# Minibinder design against 2-oxoglutarate ferredoxin oxidoreductase subunit delta

The target was 2-oxoglutarate ferredoxin oxidoreductase subunit delta, from Thermoprotei.

Target sequence: MKYLACFLRWFRMPAKRHYKVLIIGDRCKDCGICVYVCPTNVFEKSRKLMNKKGYWVVSPAHPELCVGCKLCEYMCPEFAIVVKYSPKPYSEVIMSSGS

Starting binder sequence: DEEEYYREQIEKQKFVMREMIEFLKRKKGLSKEEREALKEAVKLYEELENTDDLKEQMRIMKKIHRIFEEHPEFFKKILQ

Co-folded model of the target and the binder:
């Protein structure tokens, strides 16, 4: 799959589909890359959830805006973000436990 | 298995990172600081291409990510 094609063609495939944006909260280190790279502004930095390592966890504040490009998933240095296709609208849930 | 997952993920990260670096290399109007940061990212990416060890690839990729974290304007230039 050529994921960069999705990166270069963000408005060729209007959001006819729904996507889940999952955060593996204990991996997040609050670097902000996903906020900057997302073309539809799904993410916001947040001080509402702190993981076990002491980092604030980024919020997928506007998951309905996700177009499935996976830029956030691939640019996250901690592999903390997973974007999945969903057949129906979904509010994102931060995954706070993992090991 | 988990190693196979991370190997697949690192290959996808390499593809996206290469495209971002190549796009920025063609941009005009980068500041001196931006050009210097980009040169370092290019050097690290070349090192990444010459490395087969997964843990070392992940370490190098994190250094490249740190450059982009320190220069968020790169993302604005890519997305405009």
């Amino acid at each position: 799959m050529k994921y960069l094609a999705c990166f270069l063609r963000w408005f060729r495939m209007p959001a006819k589909r729904h996507y889940k944006v999952l955060i593996i909260g204990d991996r997040c280190k609050d670097c902000g890359i996903c906020v900057y790279v997302c073309p539809t502004n799904v993410f916001e930095k947040s001080r509402k959830l702190m993981n076990k390592k002491g980092y604030w966890v980024v919020s997928p504040a506007h998951p309905e805006l996700c177009v499935g490009c996976k830029l956030c998933e691939y640019m996250c240095p901690e592999f903390a973000i997973v974007v999945k296709y969903s057949p129906k609208p979904y509010s994102e849930v931060i995954m706070s436990s993992g090991s | 298995d988990e190693e196979e997952y991370y190997r697949e993920q690192i290959e996808k990260q390499k593809f996206v990172m290469r495209e971002m670096i190549e796009f920025l290399k063609r941009k005009k109007g980068l500041s001196k600081e931006e050009r210097e940061a980009l040169k370092e990212a290019v050097k690290l990416y070349e090192e990444l291409e010459n490395t087969d060890d997964l843990k070392e690839q992940m370490r190098i990729m994190k250094k490249i990510h740190r450059i982009f974290e320190e220069h968020p304007e790169f993302f604005k230039k890519i997305l405009q």

All structures, and all gains, losses and ties in binding, were computational estimates rather than measurements.

## Round 1: valine 16 to isoleucine

Changing valine 16 to isoleucine worsened predicted binding, so the starting design remained the parent sequence. On the binder's first helix, Val16 had rested against target Tyr74 and Met75, whereas Ile16 met only Tyr74. Isoleucine is just one carbon larger, which suggested a site with little room to spare.

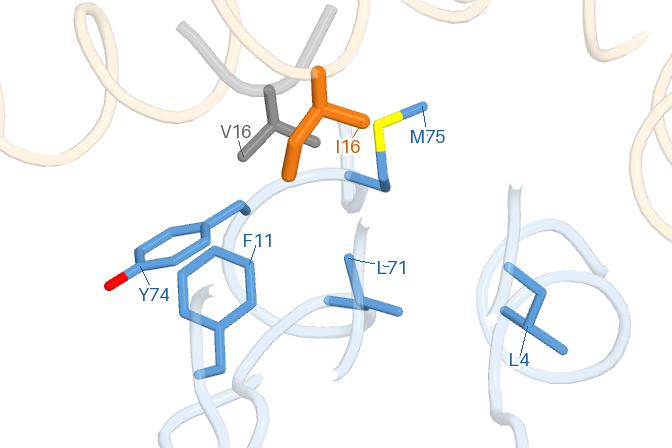
Valine 16 to isoleucine, with the old side chain in gray, the new one in orange, and target residues including Leu71, Tyr74 and Met75 in blue. Throughout, dashed lines are the polar contacts of just the one model drawn; some don't hold up in repeat predictions, and the text doesn't count them.

## Round 2: methionine 17 to glutamate

With methionine 17 changed to glutamate, the binder was predicted to fall far short of the parent sequence, and the edit was dropped. Met17, also on the first helix, had touched target Met75, but the variant could not be placed reliably on the target. A charged carboxylate was probably a poor neighbour for that nonpolar side chain.

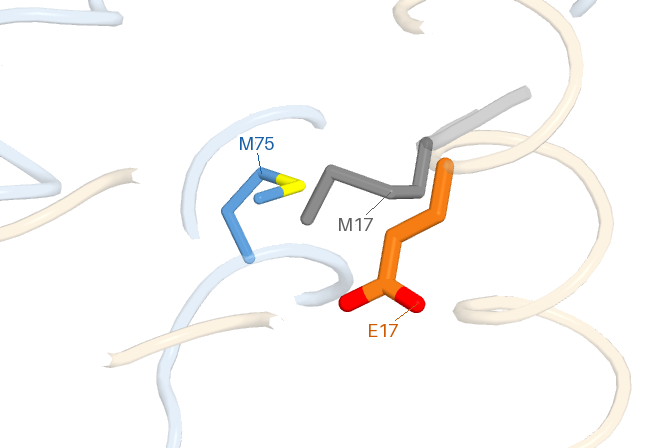
Methionine 17 to glutamate, beside target Met75.

## Round 3: valine 16 to methionine

Modelling indicated that valine 16 to methionine greatly weakened the interface, and valine stayed. Where Val16 had fitted against target Tyr74 and Met75, the variant gave no dependable bound structure. Both replacements tried here were hydrophobic and larger than valine, pointing to size or shape as the constraint.

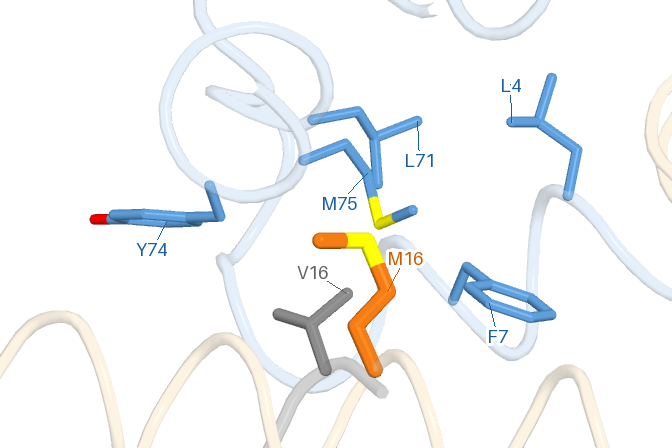
Valine 16 to methionine, near target Leu71, Tyr74 and Met75.

## Round 4: methionine 58 to isoleucine

Changing methionine 58 to isoleucine improved predicted binding, and this variant became the parent sequence. Position 58, on the binder's third helix, lay against target Phe79 both before and after, so the contacts alone did not explain the gain. The branched, less flexible isoleucine may have given up less freedom on settling against the ring.

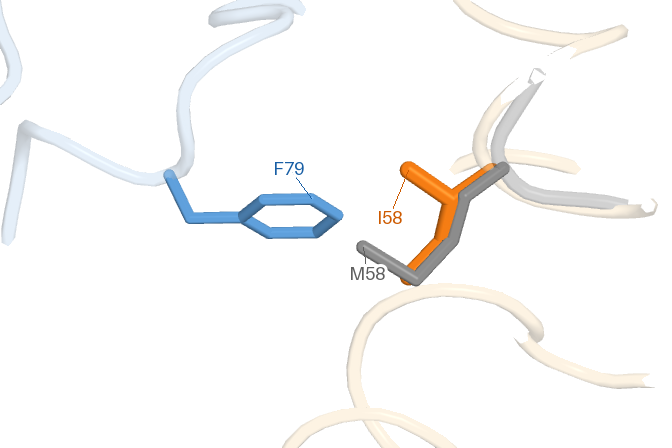
Methionine 58 to isoleucine, beside target Phe79.

## Round 5: lysine 62 to leucine

With lysine 62 changed to leucine, the binder heavily underperformed the parent sequence in the predictions, and lysine was retained. From the third helix, Lys62 had leaned on target Pro77 and formed a salt bridge with Glu78 in the same loop. The variant's position on the target was uncertain. Leucine cannot pair with a carboxylate, making the missing charge a likely cause.

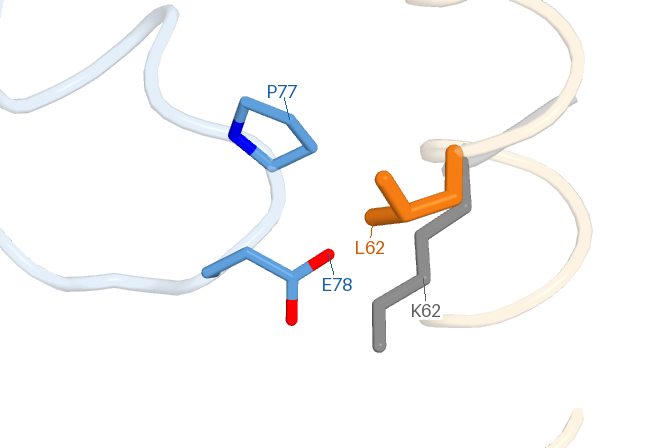
Lysine 62 to leucine, overlaid on the earlier design's pose, with target Pro77 and Glu78.

## Round 6: tyrosine 6 to tryptophan

In the model, tyrosine 6 to tryptophan left the interface much weaker, and the edit was discarded. Near the start of the first helix, Tyr6 had hydrogen-bonded to target Arg27 and touched Phe79. No trustworthy complex emerged with tryptophan. Its larger ring system may not have fitted beside Phe79, although that could not be separated from the loss of the hydroxyl.

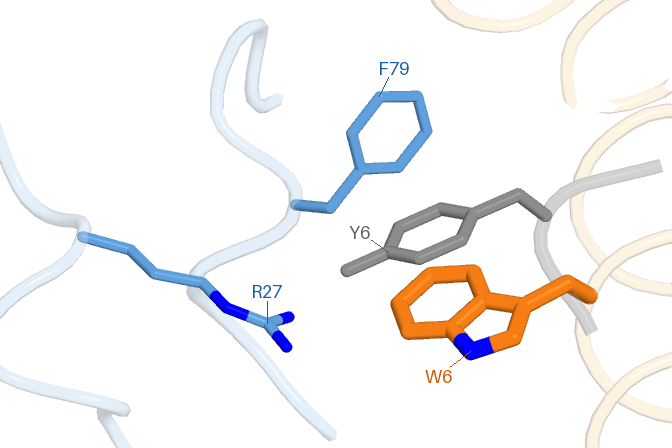
Tyrosine 6 to tryptophan, with target Arg27 and Phe79.

## Round 7: glutamine 13 to arginine and lysine 63 to arginine

Together, glutamine 13 to arginine and lysine 63 to arginine improved predicted binding, and both entered the parent sequence. On the first helix, Gln13 had hydrogen-bonded to the target backbone at Tyr74 and Cys76. Arg13 bonded to the backbone at Glu73 and Cys76, and kept the contacts with Tyr74 and Phe79. Position 63, on the third helix, had no lasting target contact in either form.

Elsewhere, binder Gln9 reached target Tyr74 and binder Val16 reached Phe11, while binder Tyr6 lost its bond to Arg27 and binder Met17 parted from Met75. Arginine's long reach and hydrogen-bond donors suit backbone carbonyls, so Arg13 was a plausible contributor, but neither edit was tested alone.

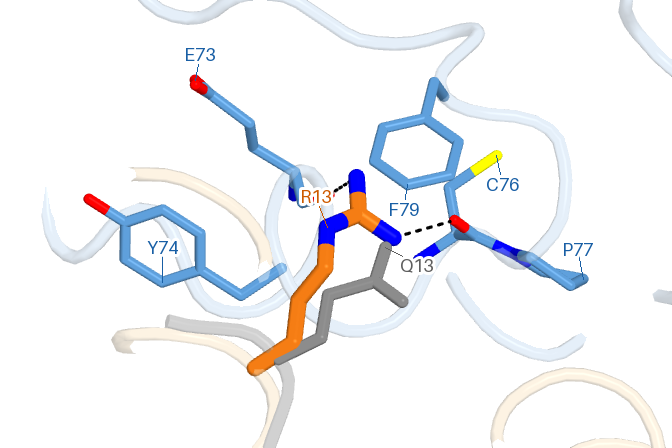
Glutamine 13 to arginine, with target Glu73, Tyr74, Cys76 and Phe79.

## Round 8: lysine 62 to alanine

With lysine 62 changed to alanine, the binder was expected to bind far less well than the parent sequence, and lysine again stayed. Ala62 made no consistent contact with the target, giving up both Pro77 and the salt bridge to Glu78. A large and a small nonpolar replacement had now fared similarly, supporting a role for the positive charge.

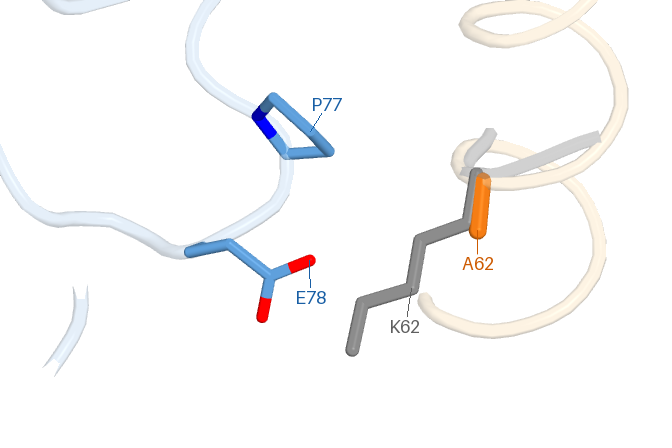
Lysine 62 to alanine, with target Pro77 and Glu78.

## Round 9: valine 16 to isoleucine

Applied to the updated parent sequence, valine 16 to isoleucine weakened the modelled interface and was not kept. Val16 had by now been nestled among target Phe11, Leu71, Tyr74 and Met75, of which Ile16 retained only Tyr74 and Met75. Neighbouring binder Phe15 also lost target Trp10. As in rounds 1 and 3, extra bulk appeared to disturb a close fit.

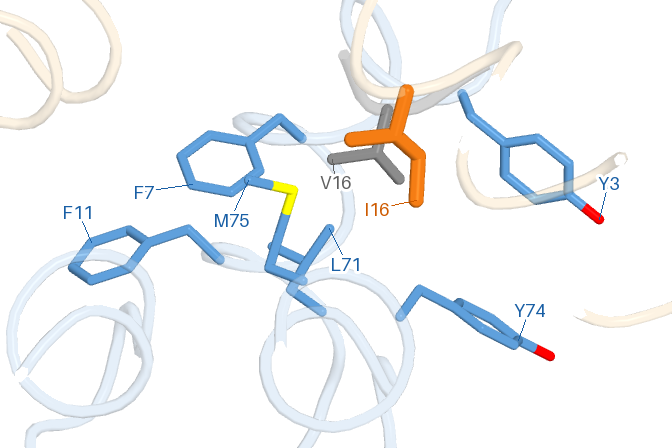
Valine 16 to isoleucine, among target Phe11, Leu71, Tyr74 and Met75.

## Round 10: lysine 12 to tyrosine

Changing lysine 12 to tyrosine reduced predicted binding, so the parent sequence stood. Either side chain touched target Tyr74 from the first helix. Farther away, binder Phe23 gained target Met1, binder His65 exchanged its packing against Met75 for Cys31, and binder Val16 lost Phe11. These scattered changes suggested that the rigid ring shifted how the binder sat.

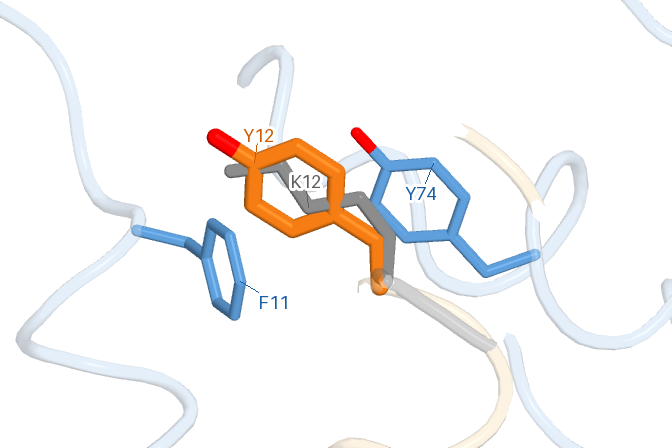
Lysine 12 to tyrosine, with target Phe11 and Tyr74.

## Round 11: arginine 13 to leucine

With arginine 13 changed to leucine, computed binding fell far below that of the parent sequence, and arginine was kept. Arg13 had bonded to the target backbone at Glu73 and Cys76 while lying against Tyr74 and Phe79, and the variant had no well-defined binding mode. Leucine's side chain cannot donate hydrogen bonds, which both glutamine and arginine can, so that ability probably mattered here.

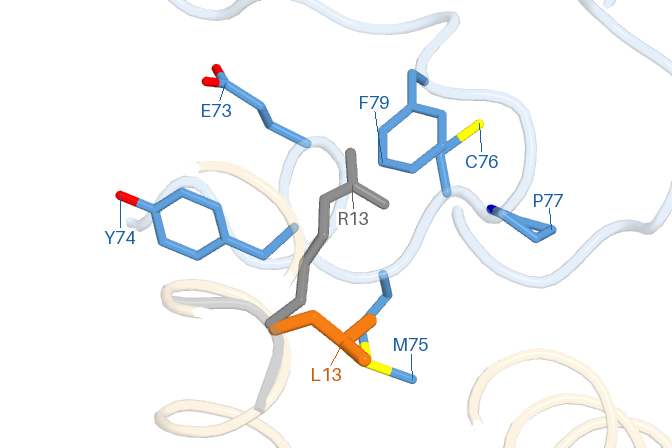
Arginine 13 to leucine, with target Glu73, Tyr74, Cys76 and Phe79.

## Round 12: glutamate 69 to tyrosine

Modelling suggested that glutamate 69 to tyrosine sharply weakened the interface, and the edit was set aside. On the third helix, Glu69 had contacted target Cys31 and Ile33, while Tyr69 kept only Cys31. On the first helix, Phe15 and Val16 lost target Trp10 and Phe11, respectively. The bulky ring may have tilted the binder, with effects well beyond its own site.

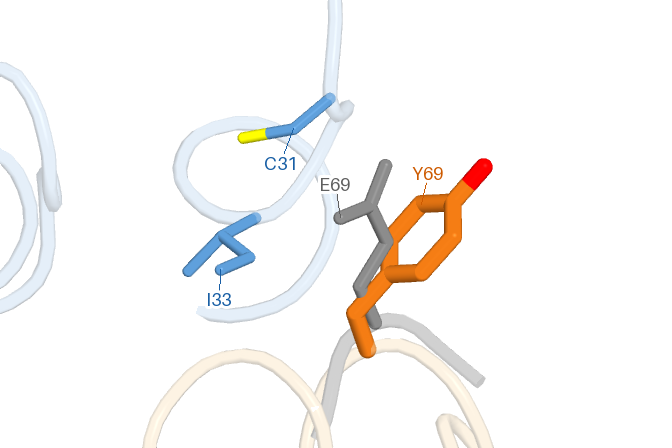
Glutamate 69 to tyrosine, with target Cys31 and Ile33.

## Round 13: lysine 12 to glutamate and phenylalanine 15 to isoleucine

Combining lysine 12 to glutamate with phenylalanine 15 to isoleucine worsened predicted binding, and neither first-helix edit was carried forward. Glu12 still touched target Tyr74, but Ile15 lacked the contacts Phe15 had made with target Trp10 and Phe11. Binder Val16 also lost Phe11, though Arg13 gained a hydrogen bond to the Tyr74 backbone. Lost aromatic packing was one possible cause and the charge reversal at position 12 another.

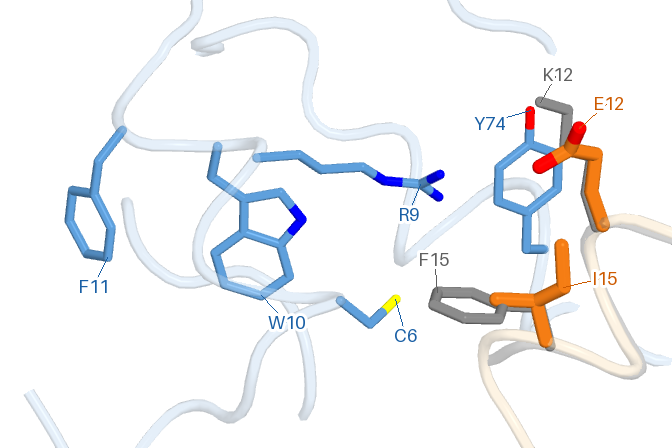
Lysine 12 to glutamate and phenylalanine 15 to isoleucine, near target Trp10, Phe11 and Tyr74.

## Round 14: phenylalanine 23 to glutamate

With phenylalanine 23 changed to glutamate, the binder roughly matched the parent sequence in predicted binding, and the edit was not adopted. Phe23, on the first helix, had rested on target Tyr3, whereas Glu23 found no stable partner on the target. That aromatic contact therefore seemed to contribute little.

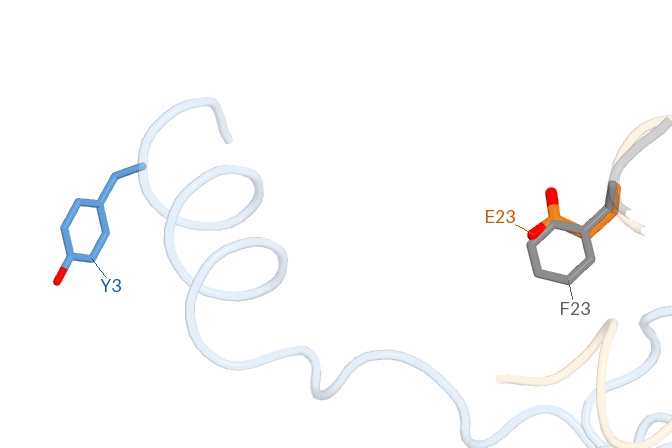
Phenylalanine 23 to glutamate, beside target Tyr3.

## Round 15: histidine 65 to tyrosine

According to the model, histidine 65 to tyrosine strengthened the interface, and the edit joined the parent sequence. From the third helix, His65 had touched target Ile33, Met75 and Pro77 and hydrogen-bonded to the Met75 backbone. Tyr65 let go of Ile33, stayed against Met75 and Pro77, and bonded to the Tyr74 backbone instead.

Binder Phe68 gained target Met75 and binder Leu79 gained Pro39, while Lys62 lost Pro77. The longer tyrosine plausibly carried its hydroxyl to a better-placed backbone partner while its ring covered nonpolar surface.

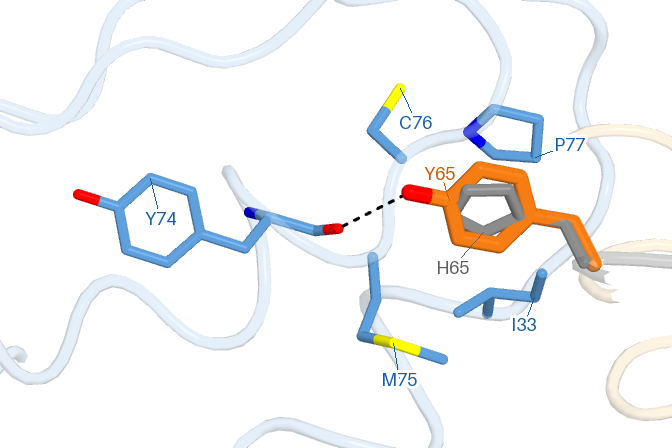
Histidine 65 to tyrosine, with target Ile33, Tyr74, Met75 and Pro77.

## Round 16: glutamine 9 to asparagine and tyrosine 65 to glutamine

Pairing glutamine 9 to asparagine with tyrosine 65 to glutamine made predicted binding far worse, and both were dropped. On the first helix, Gln9 had hydrogen-bonded to target Glu73 and touched Tyr74 and Phe79, while Tyr65 had engaged the Tyr74 backbone, Met75 and Pro77. The variant could not be positioned with confidence. Both replacements were shorter and may have fallen out of reach of their partners, but their effects could not be told apart.

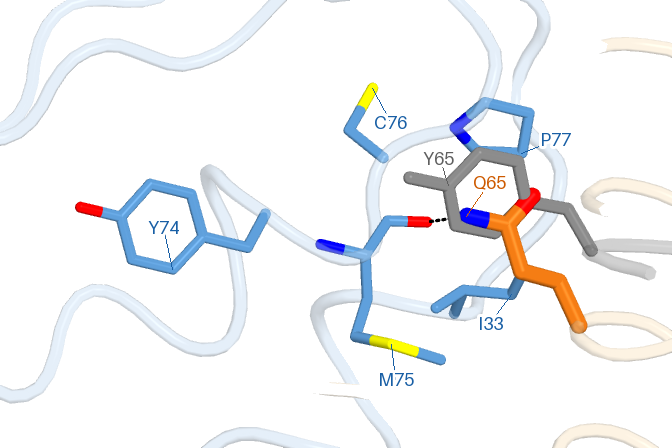
Tyrosine 65 to glutamine, with target Ile33, Tyr74, Met75 and Pro77.

## The final design

The best design came from round 15 and was predicted to bind far better than the start, with a confidently modelled interface. It carried glutamine 13 to arginine, methionine 58 to isoleucine, lysine 63 to arginine and histidine 65 to tyrosine.

Final binder sequence: DEEEYYREQIEKRKFVMREMIEFLKRKKGLSKEEREALKEAVKLYEELENTDDLKEQIRIMKRIYRIFEEHPEFFKKILQ

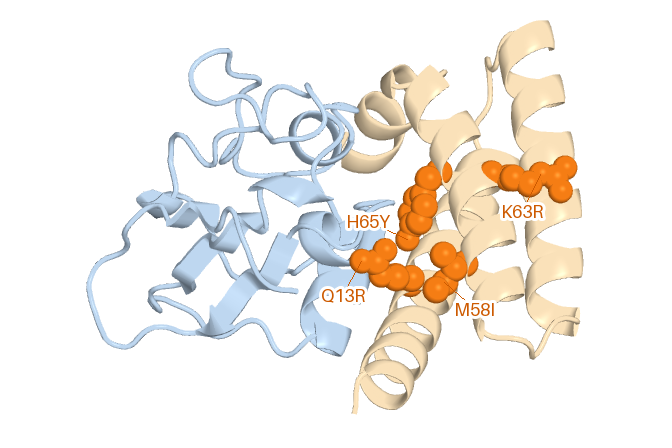
The final complex, with the target in pale blue, the binder in pale orange, and side chains that differ from the start as orange spheres.

## What the target wanted from a binder

The predictions favored a binder whose first and third helices gripped the target from Glu73 to Phe79, where a helix gave way to a loop. Long hydrogen-bond donors suited this stretch: binder Arg13 and Tyr65 reached its backbone, and Gln9 bonded to Glu73. Binder position 62 appeared to need a positive charge facing target Glu78.

Around these polar contacts, the predictions favored compact, branched side chains, with binder Val16 against target Tyr74 and Met75, and Ile58 against Phe79. The binder's fourth helix added nonpolar contacts from Pro72, Phe75 and Leu79 to target Ile33, Tyr36, Val37 and Pro39, though no edit tested them.

The predictions argued against nonpolar replacements at binder positions 13 and 62, glutamate at 17, and larger side chains at 16. Added aromatic bulk was favored at 65, where it also supplied a backbone hydrogen bond, while tryptophan at 6 and tyrosine at 12 or 69 were edits to avoid.